User: The target is an HP domain-containing protein from Amniota, possibly a single domain of it: DTEVSNQITLVEDVLAKLCKTIYLLADLLARPLPEGVDPLKLEIYLTDEDFEFALDMTRKEYNALPSWKQVNLKKTGGLF

The starting design is a 75-residue minibinder: YRELVRRIENYIREIIAYLRENGDEAKARFVESIEEELEKAREEFEQLEEPDEEDMREFMNFLDVIMEYVERILA

Where do they meet?

Advisor: The site comprises the target's helical residues Ser67, Trp68, Lys69, Val71, Asn72 and Lys75, with loop residues including Pro39, Leu40 and Phe80. The binder covers it with its second and third helices. All structures and binding effects here are computed, not measured.

User: Call the best design so far the template, with each trial replacing binder residues in it. Tyr1, in a loop, has no lasting target contact. Does Tyr1→Leu weaken the interaction?

Advisor: No, the predicted interaction tightens, and Leu1 enters the template. Leucine makes no lasting contact either, so the interface does not explain the gain.

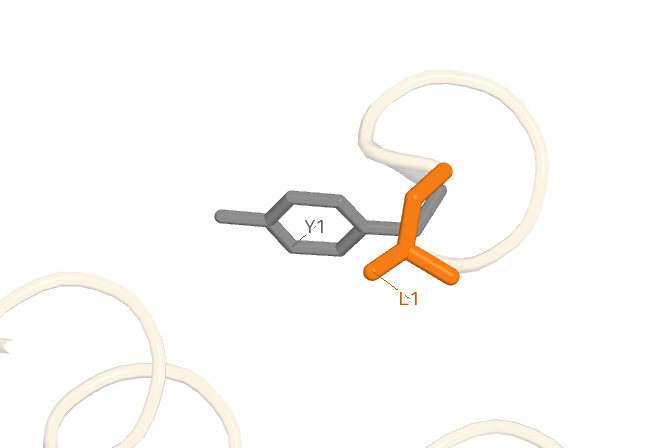
Tyr1→Leu, with the old side chain gray and the new one orange; target residues, blue in close-ups, are too distant to appear here. Throughout, dashed lines are the polar contacts of just the one model drawn; only those that persist from model to model count as bonds in the text.

User: In helix 2, Glu44 hydrogen-bonds to target Ser67 and its backbone, and both Glu44 and Phe45 lie against target Trp68. Does Glu44→Arg with Phe45→Trp give better affinity than the template has?

Advisor: No, far poorer predicted affinity, with no reliable binding arrangement. Arginine cannot accept hydrogen bonds as glutamate does, which may matter, though the larger ring could also interfere.

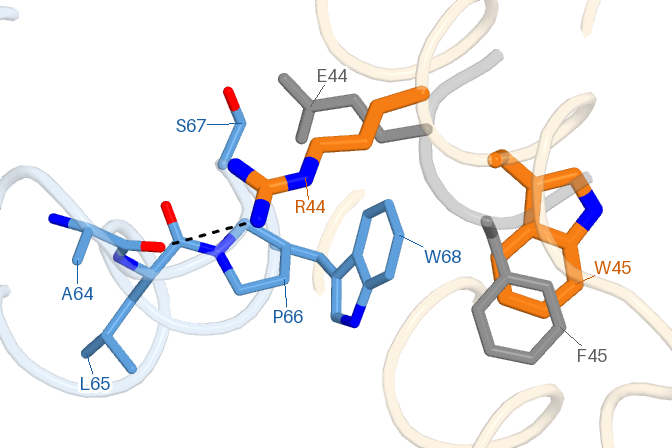
Glu44→Arg and Phe45→Trp beside target Pro66, Ser67 and Trp68.

User: Ala41, also in helix 2, rests on target Trp68. What happens to binding with Ala41→Leu plus Glu44→Asp, which shortens the partner of target Ser67?

Advisor: It is predicted to fall sharply, and the binder cannot be placed with confidence. Aspartate may keep the charge without the necessary reach, or leucine may crowd the tryptophan.

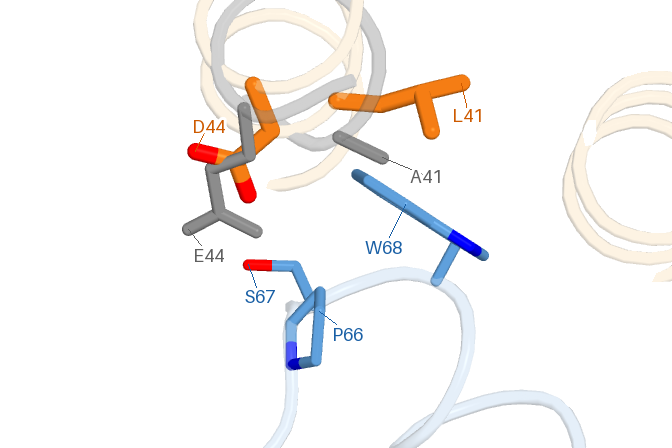
Ala41→Leu and Glu44→Asp near target Pro66, Ser67 and Trp68.

User: In helix 3, Asp55 grazes target Lys69, while Tyr69 covers target Leu40 and Phe80. Suppose Asp55→Glu and Tyr69→Pro are introduced. What happens?

Advisor: Little change is predicted, and the template stays. Glu55 has no stable contact, Pro69 touches only Phe80, and binder Arg72 loses its hydrogen bond to the Phe80 backbone. Proline usually disrupts helices, but may be tolerated this near the chain's end.

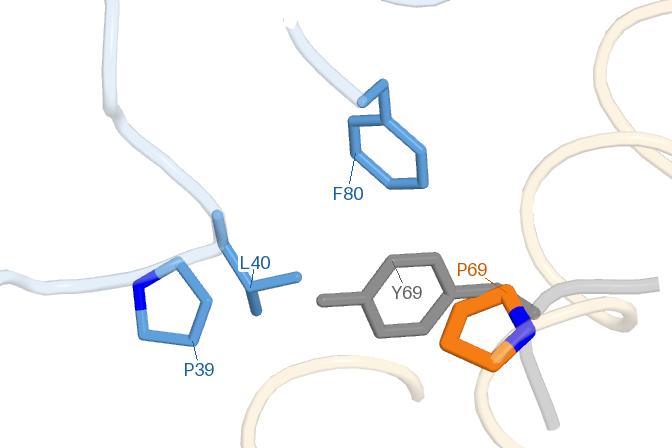
Tyr69→Pro with target Pro39, Leu40 and Phe80.

User: Phe62, in helix 3, sits against target Trp68 and Val71, and its backbone hydrogen-bonds to target Asn72. How does Phe62→Tyr stack up against the template?

Advisor: Far behind it in predicted binding. Tyrosine keeps those contacts, but binder Phe30, Lys40 and Ala41 lose their packing against target Pro39, Ser67 and Trp68, respectively. The added hydroxyl may fit poorly in this hydrophobic spot and displace helix 2.

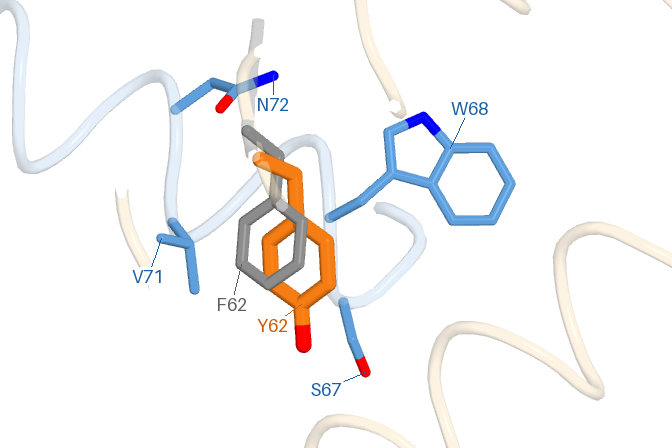
Phe62→Tyr among target Ser67, Trp68, Val71 and Asn72.

User: Ile66, a turn further along, only brushes target Phe80. Does Ile66→Tyr weaken the interaction?

Advisor: Yes, it greatly weakens the modelled interaction. Tyr66 reaches target Val71 and Phe80, but helix 2 loses packing at target Ser67 and Trp68. The bigger ring may wedge the surfaces apart.

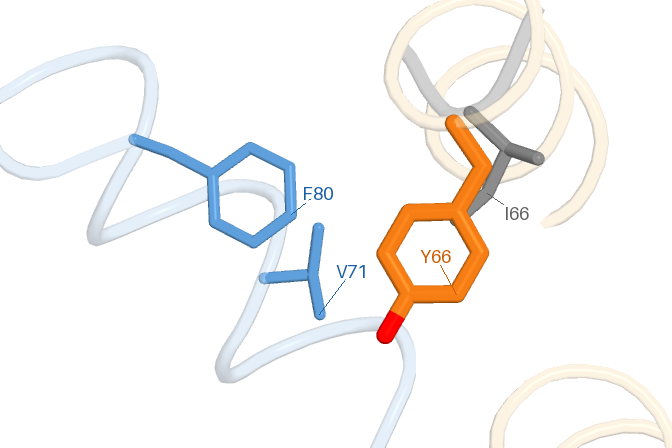
Ile66→Tyr beside target Val71 and Phe80.

User: Glu58, in helix 3, forms a salt bridge with target Lys69 and a backbone hydrogen bond to target Asn72. Does Glu58→Asn give better affinity?

Advisor: No, predicted affinity is much poorer. The backbone bond survives, but the neutral amide loses the salt bridge, and binder Glu44 no longer packs against target Ser67. Whether these losses account for so large a drop is unclear.

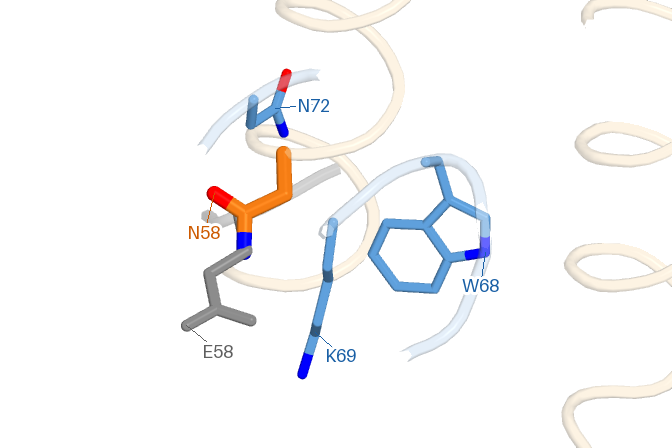
Glu58→Asn with target Trp68, Lys69 and Asn72.

User: Glu37, in helix 2, skims target Val71, while Glu44 holds target Ser67. What happens to binding with Glu37→Lys and Glu44→Lys?

Advisor: It is expected to drop steeply, and no dependable complex emerges. Lysine cannot accept the hydrogen bonds from Ser67, a plausible cause, although either charge reversal could contribute.

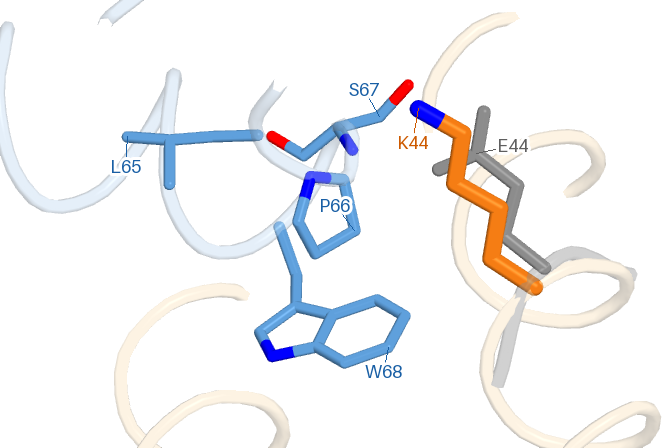
Glu44→Lys, laid onto the earlier design's pose, near target Pro66, Ser67 and Trp68.

User: Lys40, in helix 2, touches target Ser67, as Glu44 does. Suppose Lys40→Asn and Glu44→Phe are introduced. What follows?

Advisor: Predicted binding weakens greatly, leaving the binder's placement uncertain. Phenylalanine offers serine no polar partner, which may be the trouble, but its effect cannot be separated from that of Asn40.

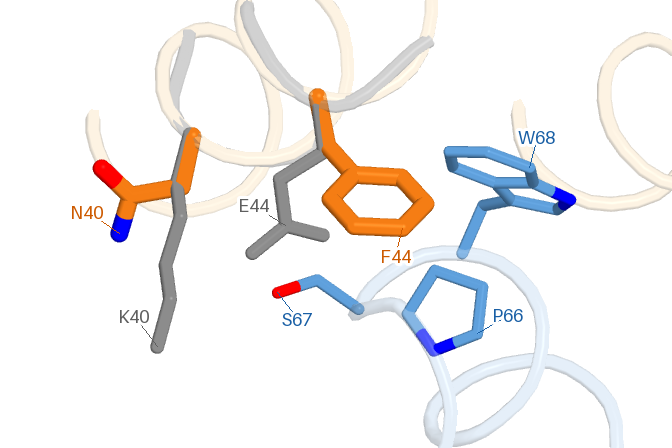
Lys40→Asn and Glu44→Phe, laid onto the earlier design's pose, by target Pro66, Ser67 and Trp68.

User: Glu37 has only that marginal contact with target Val71. How does Glu37→Trp compare with the template?

Advisor: Behind it, by prediction. Trp37 lies against target Leu40 and Val71, but binder Lys40 leaves target Ser67, and binder Arg72 trades one like-charged neighbor, target Lys75, for another, target Arg31. The bulky ring may shift the binder enough to outweigh the added packing.

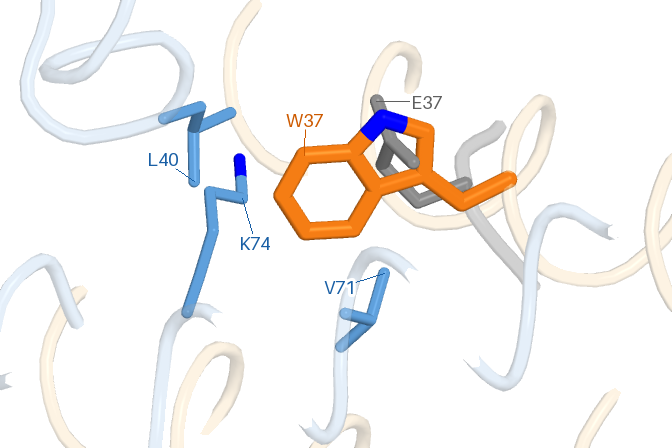
Glu37→Trp beside target Leu40, Val71 and Lys74.

User: Glu44 bonds to target Ser67, and Glu58 pairs with target Lys69. Does combining Glu44→Phe and Glu58→Asn weaken the interaction?

Advisor: Yes, severely in the prediction, which finds no convincing bound arrangement. Asn58 is already costly alone, so this says little about the phenylalanine's share.

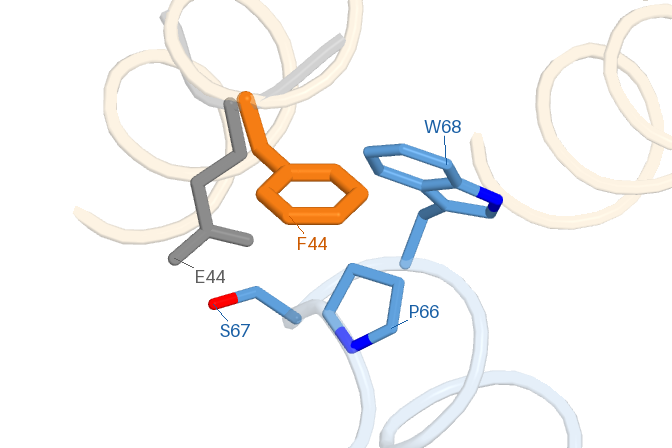
Glu44→Phe, laid onto the earlier design's pose, with target Pro66, Ser67 and Trp68.

User: In helix 2, Ile34 meets target Leu40 and Ala41 meets target Trp68. Does Ile34→Val with Ala41→Tyr improve affinity?

Advisor: No, computed affinity is far poorer, and the binding geometry is unresolved. Tyrosine may be too large for alanine's space, though trimming Ile34 could also cost packing.

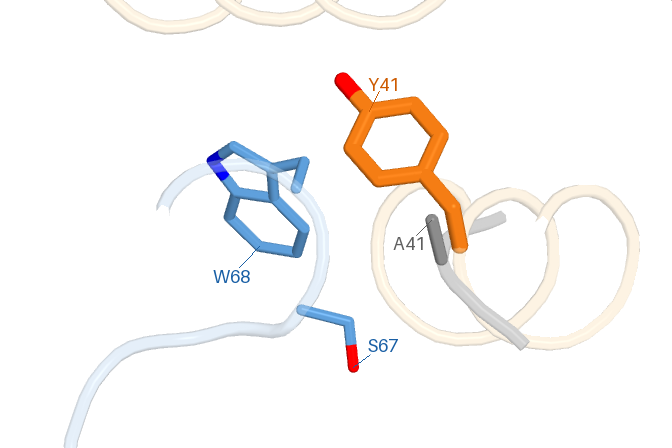
Ala41→Tyr beside target Ser67 and Trp68.

User: In helix 3, Phe59 leans on target Trp68, and Glu68 forms a salt bridge with target Lys75. What happens with Phe59→Met and Glu68→Asp?

Advisor: Predicted binding stays put, as does the template. Both contacts persist, while binder Glu58 gains packing against target Lys69 and binder Arg72 loses its bond to target Phe80. Keeping hydrophobicity at 59 and negative charge at 68 seems sufficient.

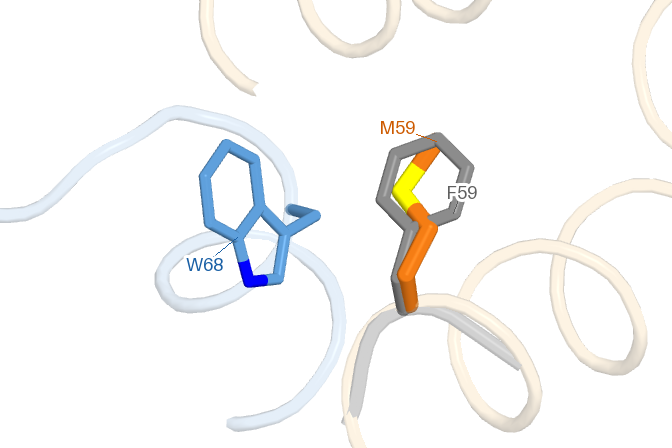
Phe59→Met against target Trp68.

User: Asp55 lightly touches target Lys69, and Phe62 spans target Trp68 and Val71. Suppose Asp55→Val and Phe62→Gly are introduced. How does binding respond?

Advisor: It is predicted to weaken drastically, with no trustworthy fit. Removing the ring probably leaves a central cavity, though Val55 may contribute.

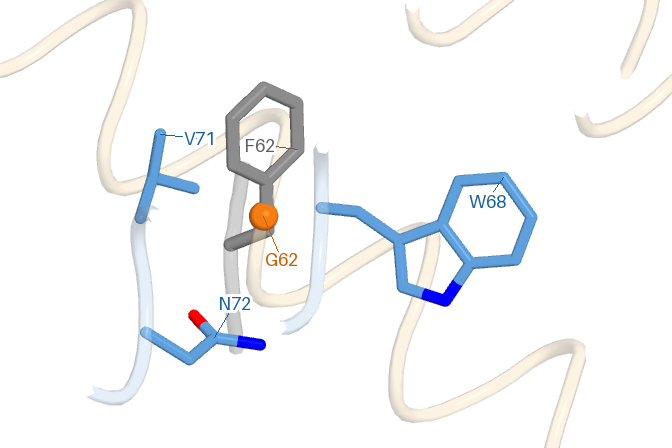
Phe62→Gly with target Trp68, Val71 and Asn72.

User: Ile34 rests against target Leu40, and Glu37 just reaches target Val71. How does Ile34→Tyr with Glu37→Arg stack up?

Advisor: Far behind the template in modelled binding. Tyr34 still touches Leu40, and Arg37 hydrogen-bonds to that residue's backbone but sits near positively charged target Lys74. Other packing at target Ser67 and Leu40 disappears. Repulsion, bulk or both may be responsible.

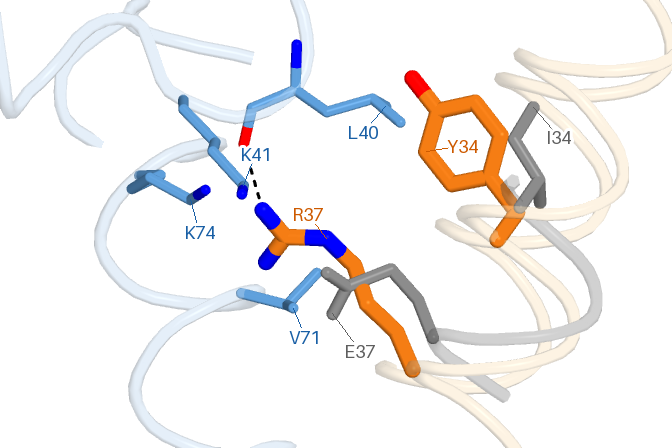
Ile34→Tyr and Glu37→Arg near target Leu40, Val71 and Lys74.

User: Glu37 grazes target Val71, and Ala41 sits against target Trp68. Does Glu37→Ile with Ala41→Gly weaken the interaction?

Advisor: No, the predicted interaction tightens, and both replacements join the template. Ile37 nestles against target Leu40 and Phe80, while Gly41 only skims target Ser67 and Trp68. Binder Glu44 trades packing against Trp68 for target Pro66, and binder Glu58 now meets Trp68. Isoleucine may suit the hydrophobic patch while glycine makes room, but neither is tested alone.

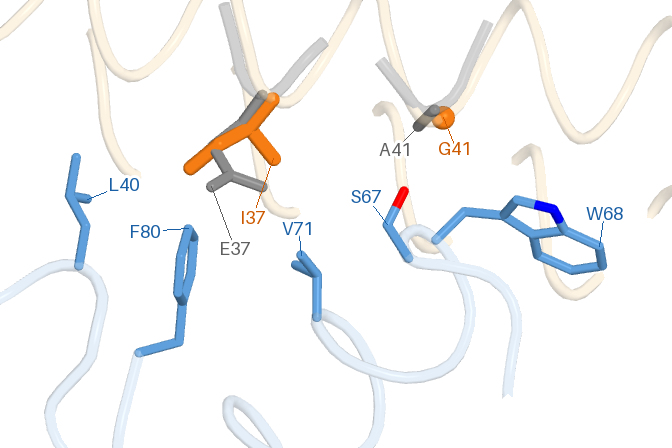
Glu37→Ile and Ala41→Gly with target Leu40, Ser67, Trp68 and Phe80.

User: Asp55 now brushes target Trp68 and Lys69. Does Asp55→Trp give better affinity than this template has?

Advisor: No, poorer predicted affinity. Trp55 packs against Trp68, but binder Ile37 loses target Leu40 and Phe80, and binder Glu44 loses its bond to the backbone of target Ser67. A large ring at this edge may tilt the binder.

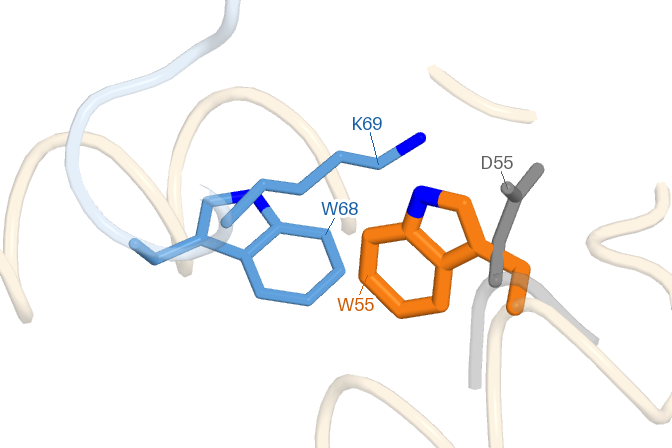
Asp55→Trp beside target Trp68 and Lys69.

User: Ile8, in helix 1, has no persistent target contact, while Glu58 engages target Trp68, Lys69 and Asn72. What happens with Ile8→Thr and Glu58→Gly?

Advisor: Predicted binding goes up, and both are carried forward. Thr8 stays off the interface, and Gly58 keeps only the backbone bond to Asn72. The salt bridge therefore seems dispensable, and the contacts explain neither this gain nor why asparagine fares so differently.

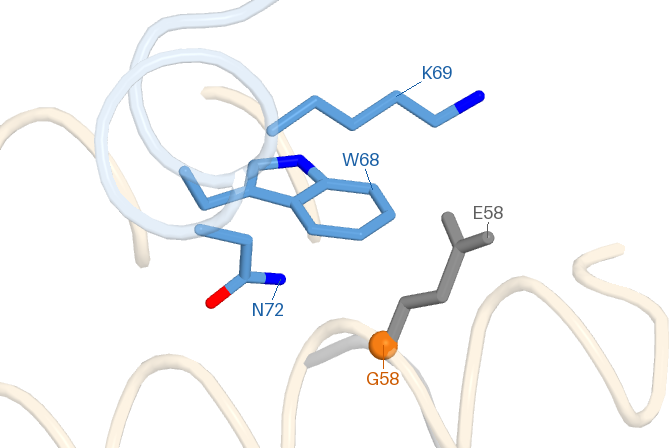
Glu58→Gly with target Trp68, Lys69 and Asn72.

User: Gly41 scarcely meets target Ser67 and Trp68, while Asn61, in helix 3, touches and hydrogen-bonds to target Asn72. Suppose Gly41→Val and Asn61→Thr are introduced. What happens?

Advisor: Binding is expected to weaken. Val41 presses on Ser67 and Trp68, while binder Lys40, Glu44 and Phe59 lose packing there. Thr61 touches Asn72 without the hydrogen bond. Crowding, the missing bond or both could explain it.

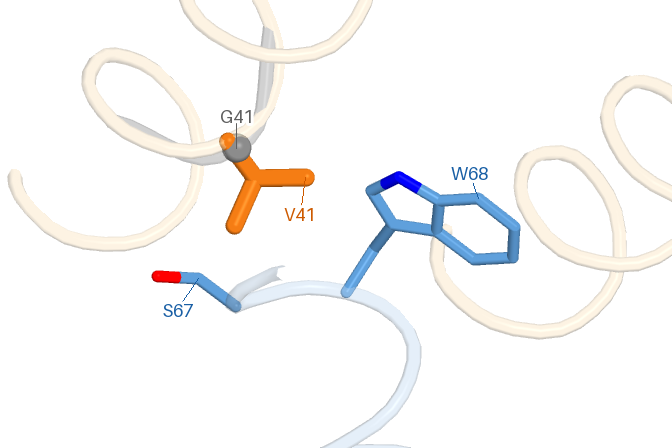
Gly41→Val, with the old binder laid onto the new pose, beside target Ser67 and Trp68.

User: Which design is best overall?

Advisor: The one carrying Tyr1→Leu, Ile8→Thr, Glu37→Ile, Ala41→Gly and Glu58→Gly, predicted to bind far better than the start through a confidently modelled interface: LRELVRRTENYIREIIAYLRENGDEAKARFVESIEEILEKGREEFEQLEEPDEEDMRGFMNFLDVIMEYVERILA

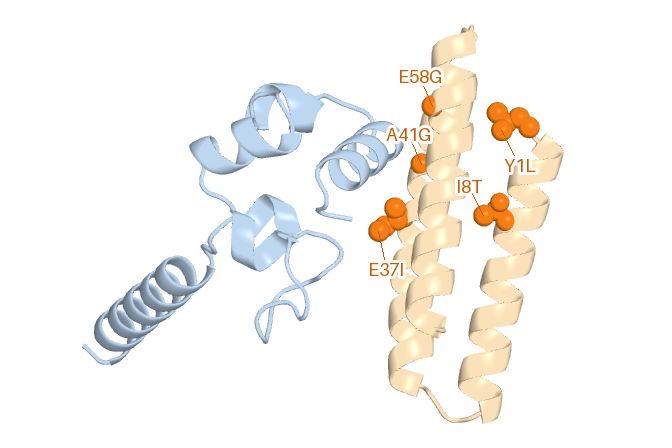
The final complex, with the target pale blue, the binder pale orange and side chains that differ from the start as orange spheres.

User: What does this target want from a binder?

Advisor: The predictions favor Glu44 hydrogen-bonding to target Ser67, and Phe62 against target Trp68 and Val71. Every variant lacking Glu44 fares far worse, although each carries a second replacement. Binder Phe45 and Phe59 also flank Trp68, while Phe30, Ile34, Ile37, Val65 and Tyr69 cover the patch around target Leu40 and Phe80. Binder Asn61 and the backbone at 58 and 62 bond to target Asn72, and an acidic residue at 68 pairs with target Lys75.

Judging from paired replacements, the predictions also favor a tiny residue at binder position 41, a medium hydrophobic one at 37 and glycine at 58, and they tolerate Met59 and Pro69. They disfavor Asn58, tyrosine at 62 or 66, tryptophan at 37 or 55, and possibly positive charge at 37. Above all, they argue against bulk that gains a local contact while loosening the fit around target Ser67 and Trp68.